Biochemist: How does a nanobody grip a helical surface where small alanines lie among charged side chains? That is the problem at this site on the HTH-type transcriptional regulator BetI.

The target sequence: MDAASTDQPHDGARPRVRKTPEERRAEVAAAAREIAREQGLDTLTLRAVAAHMGVAPGLVAHYIPSMDDLVAEAFGSLVAEELSDVVAVIARVDAPRERLARLLDTLLDGSRVDITQVWVQGWAMGARNEALAARVRTEMDDWQAAIAAEIRRGIDRGEFAPGDAATTAGHLLAMIDGLNAHSLVRWTAVPHPARLLDLLL

The starting nanobody: QVQLVESGGGLVQVGGSLRLSCVVSGSIKIIPLIGWYRQAPGKRREMVADIASSGDINYAGSVKGRFTISRDNAKKTSYLQMNNVKPEDTGVYYCRLVNILEYWGQGTQVTVSS

Predicted structure:
């Protein structure tokens, strides 16, 4: 039988199991995330979410304090998953230099174009959406911390030159971000990533 | 701040089964990788199994087909189901969690008796 819908407010058809507010919010968040990944963060609107879910926009608006917050959450969900995936990959490698090489290879191999686009849109759209800007800063802090931890491990084991791991991580993150952003428009004149580790030694 | 507590160790007869649990506490929302290592007397600690947040699983060859790793993200818990245990499975089993940092549990003893 067909699902009940708000565009067709017939009393009949059939009873539906009532979802909790938490389940509704989860559905909205999942739809927003899928739209952001498939179509772009900049296409995320109440109407797009409602259409994706097959419901009236008023239902969606009920569960969203603001679209700015939903955009920020969709961004954060996608990029936090990226960090988790990369951490899991390098966690299976023991040597600090090899872990950093694997991190760079994973981030710069061109396989994550959809997430790179989300990052670029986050930086651009964050100029006009403070909830998004704050979330972008949080996720960048997490990336810097992850890279700094690996650099610190290498310093502590005598594999990397002494120095400020957090600052070095920040510079490396900026280079990764720049190289990935350039690749979106197929500008790849600069040789990639094994040489970055040589500079750390 | 992040702590790992293993449980479920003990004596088990050859061919028997045992289920280990690792409960993660502290301020952590996403667990990128969680798994199990073991150390037999006189031997180095070795990987047994791990499972990534993506669901990707890795097993040591010596346990493949006999052990099953799983995780419950809502409960922040990893399980190691040990079936058809052998004397060589005897040792201290350690939970390992990796996020930005690496964390280890205190270990739980598993002893396989004939």
């Amino acid at each position: 039988m067909d699902a009940a819908s708000t565009d067709q407010p017939h009393d009949g058809a059939r009873p539906r199991v009532r979802k909790t507010p938490e389940e509704r919010r989860a559905e909205v968040a999942a739809a927003a995330r899928e739209i952001a990944r498939e179509q772009g963060l900049d296409t995320l609107t109440l109407r797009a979410v409602a259409a994706h879910m097959g419901v009236a926009p008023g239902l969606v608006a009920h569960y969203i304090p603001s679209m700015d917050d939903l955009v920020a959450e969709a961004f954060g969900s996608l990029v936090a998953e990226e960090l988790s995936d990369v951490v899991a990959v390098i966690a299976r490698v023991d040597a600090p230099r090899e872990r950093l090489a694997r991190l760079l290879d994973t981030l710069l191999d061109g396989s994550r174009v959809d997430i790179t686009q989300v990052w670029v849109q986050g930086w651009a759209m964050g100029a006009r959406n403070e909830a998004l800007a704050a979330r972008v800063r949080t996720e960048m802090d997490d990336w810097q911390a992850a890279i700094a931890a690996e650099i610190r491990r290498g310093i502590d084991r005598g594999e990397f030159a002494p120095g400020d791991a957090a600052t070095t991580a920040g510079h490396l993150l900026a280079m990764i971000d720049g190289l990935n952003a350039h690749s979106l428009v197929r500008w790849t004149a600069v040789p990639h990533p094994a040489r970055l580790l040589d500079l750390l030694l | 701040q992040v702590q790992l507590v293993e449980s479920g160790g003990g004596l088990v007869q050859v061919g028997g089964s045992l289920r280990l649990s690792c409960v993660v506490s502290g301020s952590i929302k996403i667990i990128p990788l969680i798994g199990w290592y073991r150390q037999a007397p006189g031997k180095r600690r070795e990987m047994v199994a791990d499972i990534a947040s993506s669901g990707d699983i890795n097993y040591a060859g010596s346990v493949k087909g006999r052990f099953t790793i799983s995780r419950d993200n809502a409960k922040k818990t990893s399980y190691l189901q040990m079936n058809n245990v052998k004397p060589e499975d005897t040792g201290v089993y350690y939970c390992r969690l990796v996020n930005i940092l690496e964390y280890w549990g205190q270990g739980t003893q598993v002893t396989v008796s004939s």

Structural biologist: It needs close nonpolar contact without burying unpaired charges. All structures and outcomes here are computed, with a model's interface score standing in for binding measurements. Numbering is sequential along each chain, without an antibody scheme.

Biochemist: Every swap is in the nanobody, and each candidate is compared with the parent sequence, the best so far. What does Leu33→Asp do in CDR1?

Structural biologist: It is far inferior by the score. Leucine rests against the target's Ala88, Ala91 and Arg92, whereas aspartate yields no reliable pose. Despite the nearby arginine, this spot probably needs a nonpolar side chain.

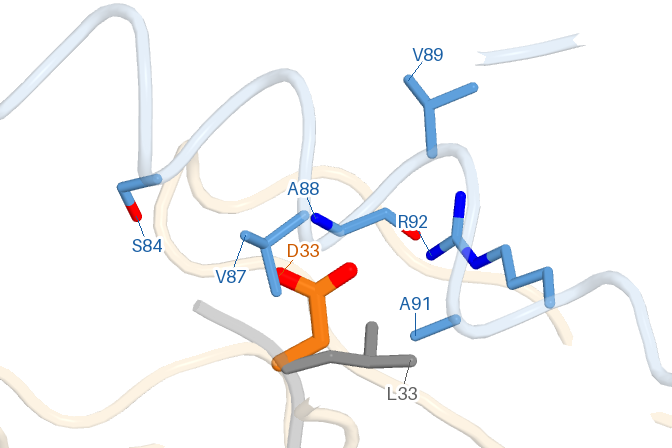
Leu33→Asp overlaid on the parent pose near target Ala88, Ala91 and Arg92, with the old side chain gray, the new orange and the target blue. Each close-up shows one of several predicted models, with close polar atoms joined by dashes; the text follows the consensus of the predictions, so the two can differ.

Biochemist: And Ser53→Ala with Asn58→Gln, in CDR2?

Structural biologist: That candidate is superior and becomes the parent sequence. Position 53 gives up a hydrogen bond to target Ser84, while the longer glutamine lies against target Arg92, which asparagine only grazed. The added packing may outweigh the lost bond, but neither swap is tested alone.

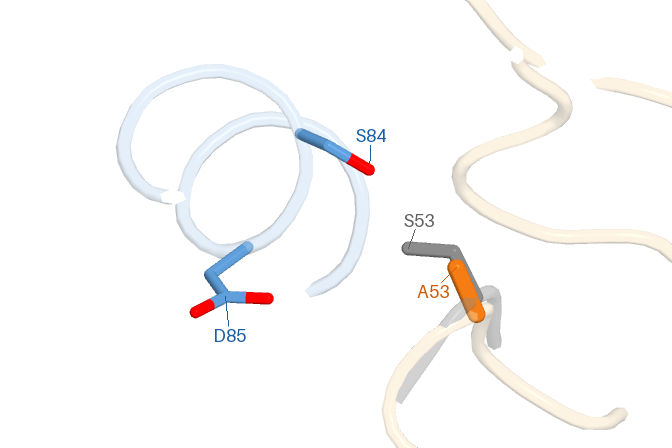
Ser53→Ala beside target Ser84 and Asp85.

Biochemist: What about Leu33→Ile with Asp56→Gly?

Structural biologist: The score drops far below the parent's, and no placement is dependable. Glycine forfeits Asp56's salt bridge to target Arg92, and isoleucine's earlier branch reshapes the contact at 33. Either could be responsible.

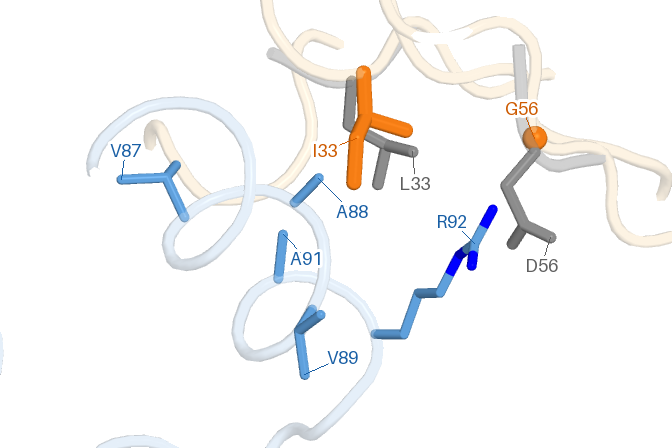
Leu33→Ile and Asp56→Gly on the parent pose, near target Ala88, Ala91 and Arg92.

Biochemist: How does Pro32→Ala fare in CDR1?

Structural biologist: It is superior by the score and is carried forward. Alanine keeps proline's contacts with target Ser84 and Val87. Elsewhere, nanobody Ile30 now meets target Ala80, and Ile100 reaches target Leu83 and Asp142. Removing the ring may let the loops settle closer.

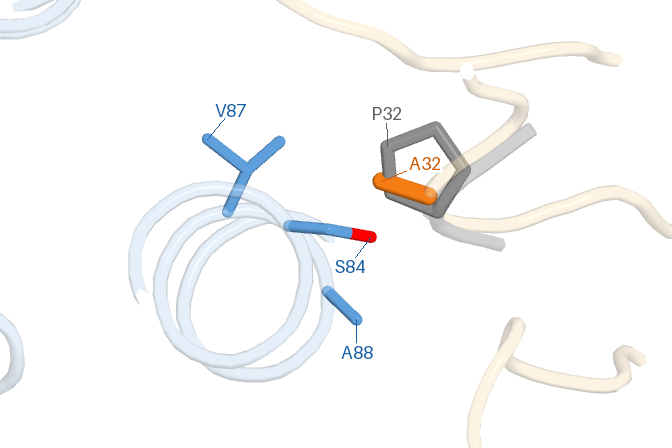
Pro32→Ala with target Ser84, Val87 and Ala88.

Biochemist: And Leu33→His?

Structural biologist: Far inferior. Leucine's packing against target Ala88 and Arg92 gives way to an uncertain pose. A polar ring seems a poor substitute for an aliphatic side chain here.

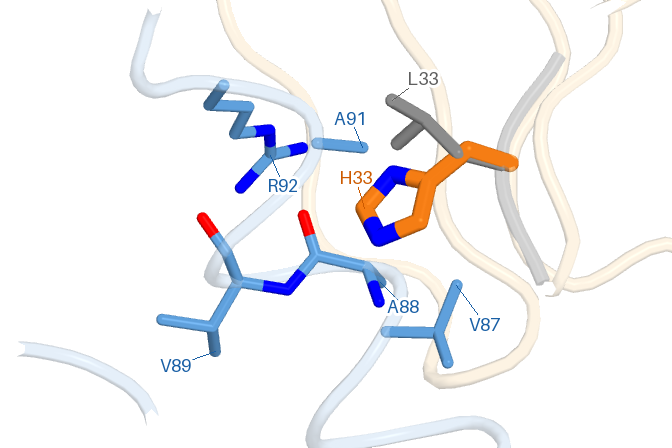
Leu33→His on the parent pose, near target Ala88 and Arg92.

Biochemist: What happens with Ile100→Trp in CDR3?

Structural biologist: The score is essentially level, so isoleucine stays. Tryptophan keeps the contacts with target Leu83, Asp142, Ala145 and Ala146 and adds Ala149. Nanobody Ile30 trades target Ala80 for Leu83, and Ala32 and Leu33 touch more of the helix. There is apparently room for bulk, but no reward.

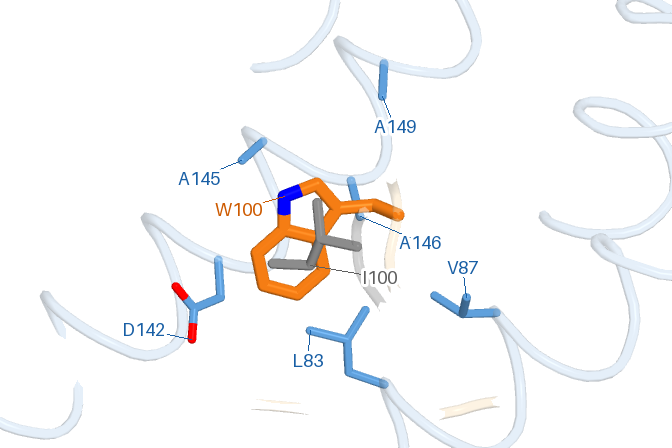
Ile100→Trp among target Leu83, Asp142, Ala145, Ala146 and Ala149.

Biochemist: And Gln58→Tyr with Arg96→Asp?

Structural biologist: By the score, the pair is greatly inferior, with no trustworthy pose. Nanobody Arg96 sits near target Arg99, so reversing its charge sounds attractive, but it also hydrogen-bonds to the backbone of target Ala91, which aspartate is unlikely to replicate. Tyrosine could equally disturb Gln58's fit against Arg92.

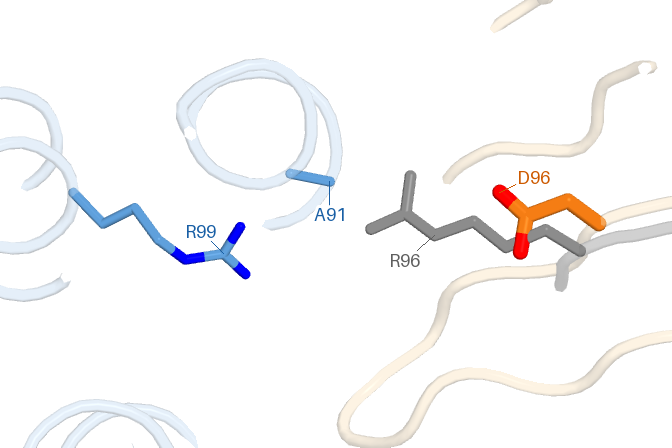
Arg96→Asp with target Ala91 and Arg99.

Biochemist: What comes of Leu33→Tyr with Ala52→Glu?

Structural biologist: A far inferior candidate, whose binding mode is unresolved. Leu33 lies against target Ala88 and Arg92, and Ala52 just brushes them. Enlarging both may crowd that patch.

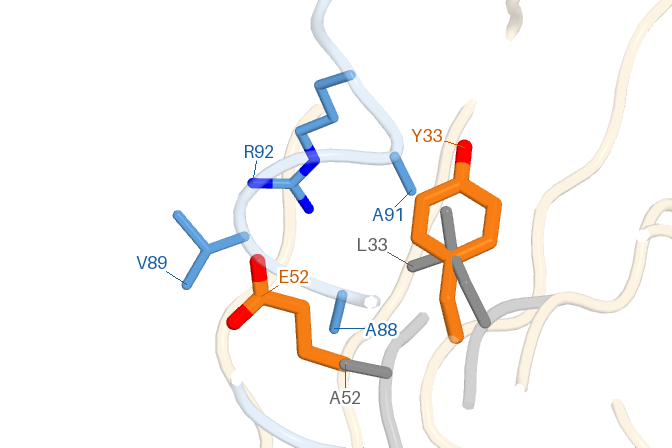
Leu33→Tyr and Ala52→Glu near target Ala88, Ala91 and Arg92.

Biochemist: And Ala52→Phe with Val98→Ala?

Structural biologist: The parent is far superior by the score, and this candidate finds no convincing pose. Phenylalanine may not fit beside target Ala88 and Arg92, while trimming Val98 probably sacrifices its packing on target Ala91. The two effects cannot be separated.

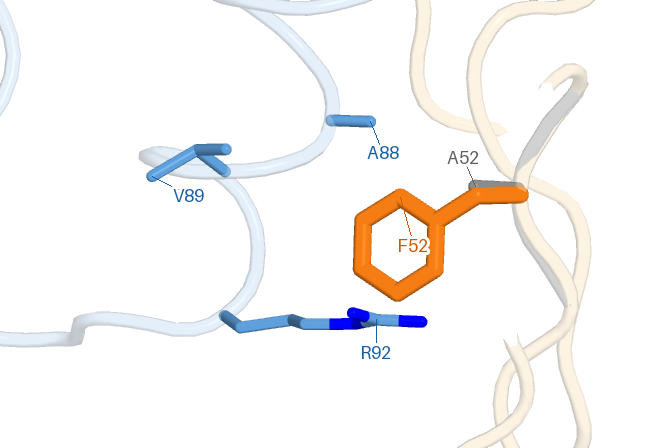
Ala52→Phe on the parent pose, near target Ala88 and Arg92.

Biochemist: How about Leu33→Asp with Ile57→Trp?

Structural biologist: It scores as far inferior and cannot be placed reliably. Aspartate at 33 did that alone earlier, so we learn little about Ile57, which only skims target Arg92.

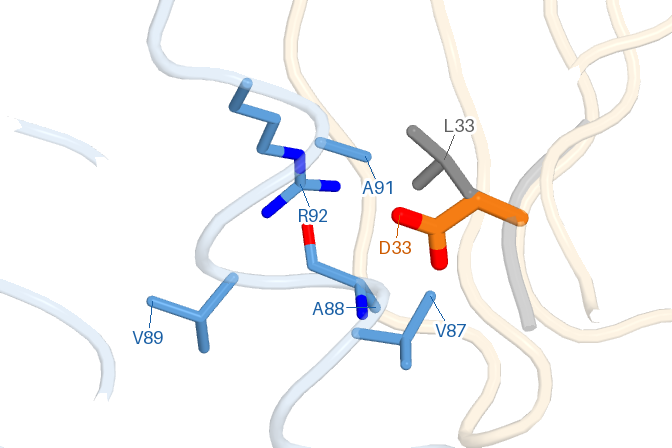
Leu33→Asp on the parent pose, near target Ala88, Ala91 and Arg92.

Biochemist: What does Ala53→Pro do?

Structural biologist: It makes the candidate far inferior, leaving the pose in doubt. Alanine hardly meets target Ser84, so lost contact is an unlikely cause. Proline's backbone restraint may distort CDR2, which both serine and alanine accommodate.

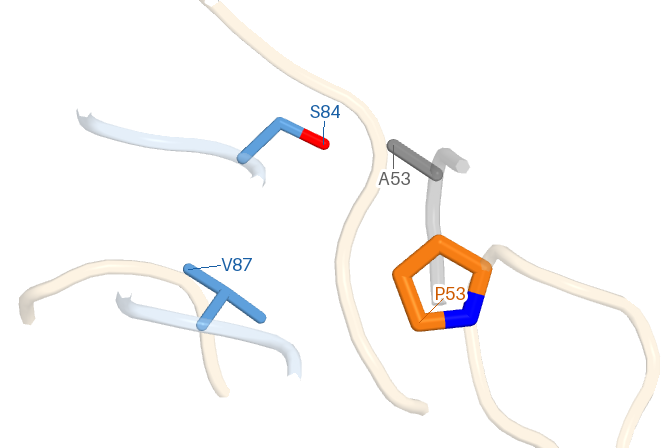
Ala53→Pro near target Ser84 and Val87.

Biochemist: And Asp50→Trp with Asp56→Ala?

Structural biologist: Greatly inferior by the score, with no credible complex. Both aspartates form salt bridges with target Arg92, and neither replacement can. Losing that charge pairing is a plausible cause, though tryptophan's bulk may contribute.

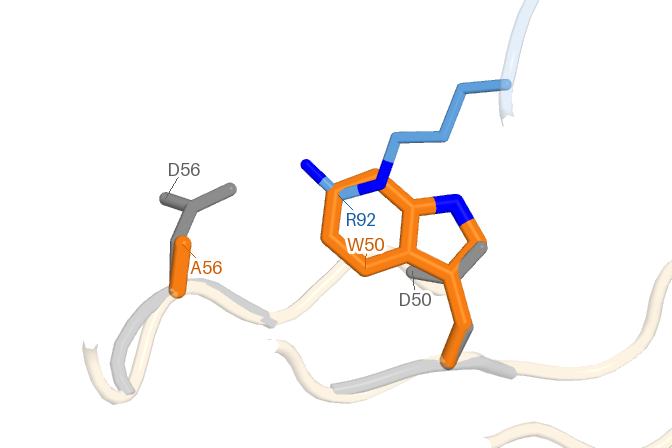
Asp50→Trp and Asp56→Ala on the parent pose, around target Arg92.

Biochemist: What about Ser54→Val in CDR2?

Structural biologist: The score marks it as far inferior. Yet valine grazes target Asp85 just as serine does, and nanobody Ala32 even gains contact with target Ala88. The contacts don't explain this result.

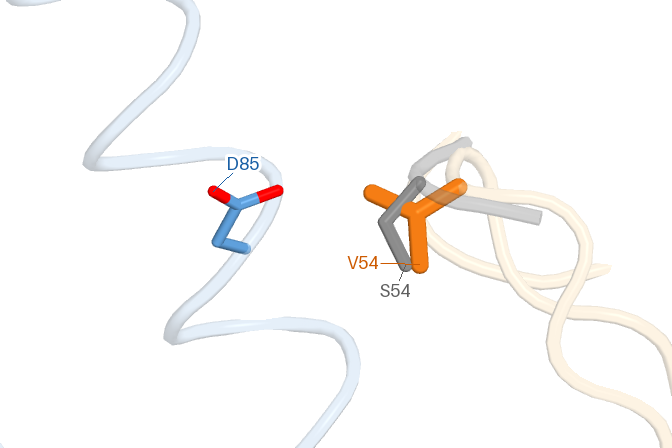
Ser54→Val beside target Asp85.

Biochemist: And Asp50→Trp with Ile100→Leu?

Structural biologist: That combination is far inferior and has no settled pose. It removes a salt bridge to target Arg92 and reshapes the side chain facing target Ala145 and Ala146. Since position 100 tolerates tryptophan, suspicion falls on the swap at 50, though it is never isolated.

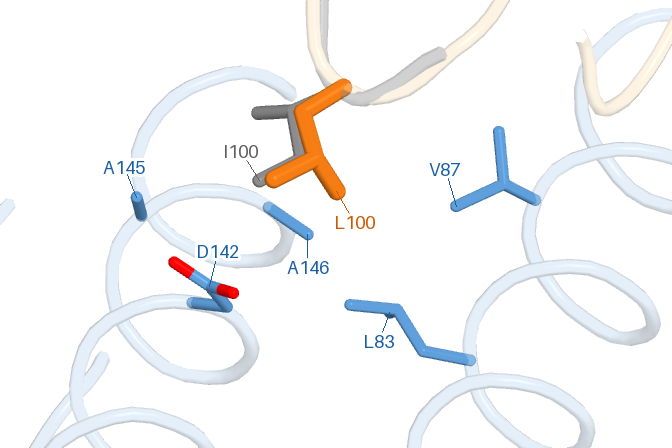
Ile100→Leu on the parent pose, near target Leu83, Asp142, Ala145 and Ala146.

Biochemist: How does Leu101→Asp with Glu102→Trp do in CDR3?

Structural biologist: It is superior by the score, and both swaps are kept. Glu102 only grazed target Arg153, whereas tryptophan lies against Ala91, Arg99 and Arg153, and aromatic rings pair well with arginines. Asp101 lightly touches Arg153, where leucine had no steady contact. Ile100's backbone gains a hydrogen bond to Arg153, nanobody Arg96 is no longer close to Arg99, and Ile30 leaves Ala80. Tryptophan looks the likelier contributor, but the swaps come together.

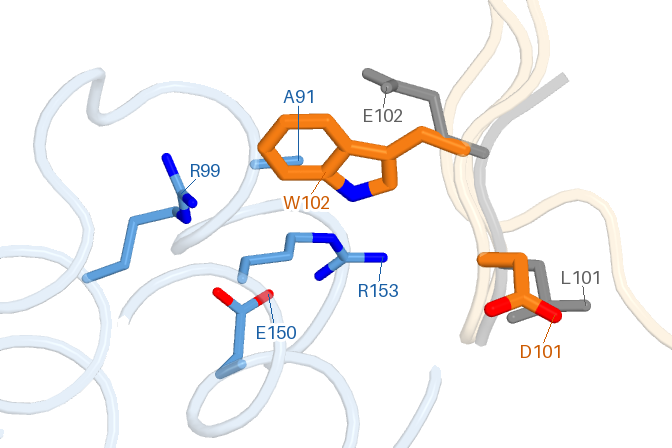
Leu101→Asp and Glu102→Trp with target Ala91, Arg99, Glu150 and Arg153.

Biochemist: Which design is best overall?

Structural biologist: That one, carrying Pro32→Ala, Ser53→Ala, Asn58→Gln, Leu101→Asp and Glu102→Trp. It is far superior to the start by the score, with a confidently predicted interface.

Its sequence: QVQLVESGGGLVQVGGSLRLSCVVSGSIKIIALIGWYRQAPGKRREMVADIAASGDIQYAGSVKGRFTISRDNAKKTSYLQMNNVKPEDTGVYYCRLVNIDWYWGQGTQVTVSS

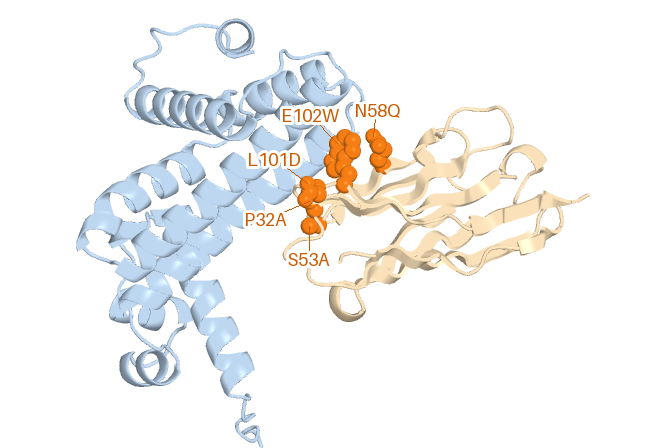
The final complex, with the target pale blue, the nanobody pale orange and the changed side chains as orange spheres.

Biochemist: So what does this target want from a binder?

Structural biologist: The predictions favor surrounding target Arg92 with the nanobody's acidic Asp50 and Asp56, plus Gln58 and aliphatic Leu33, which also covers target Ala88. They favor a small Ala32 against target Ser84 and Val87. Target Ala91 takes nonpolar contact from Val98 and a backbone hydrogen bond from Arg96. Position 100 suits a hydrophobic side chain over target Ala145 and Ala146, and aromatic Trp102 fits against target Arg99 and Arg153. Nanobody Lys29 adds a salt bridge to target Asp142, though no swap tests it.

The predictions argue against aspartate or histidine at 33, proline at 53 and valine at 54. Enlarging Ala52, removing either of the aspartates at 50 and 56, or reversing Arg96's charge also looks unfavorable, but that evidence comes only from paired swaps.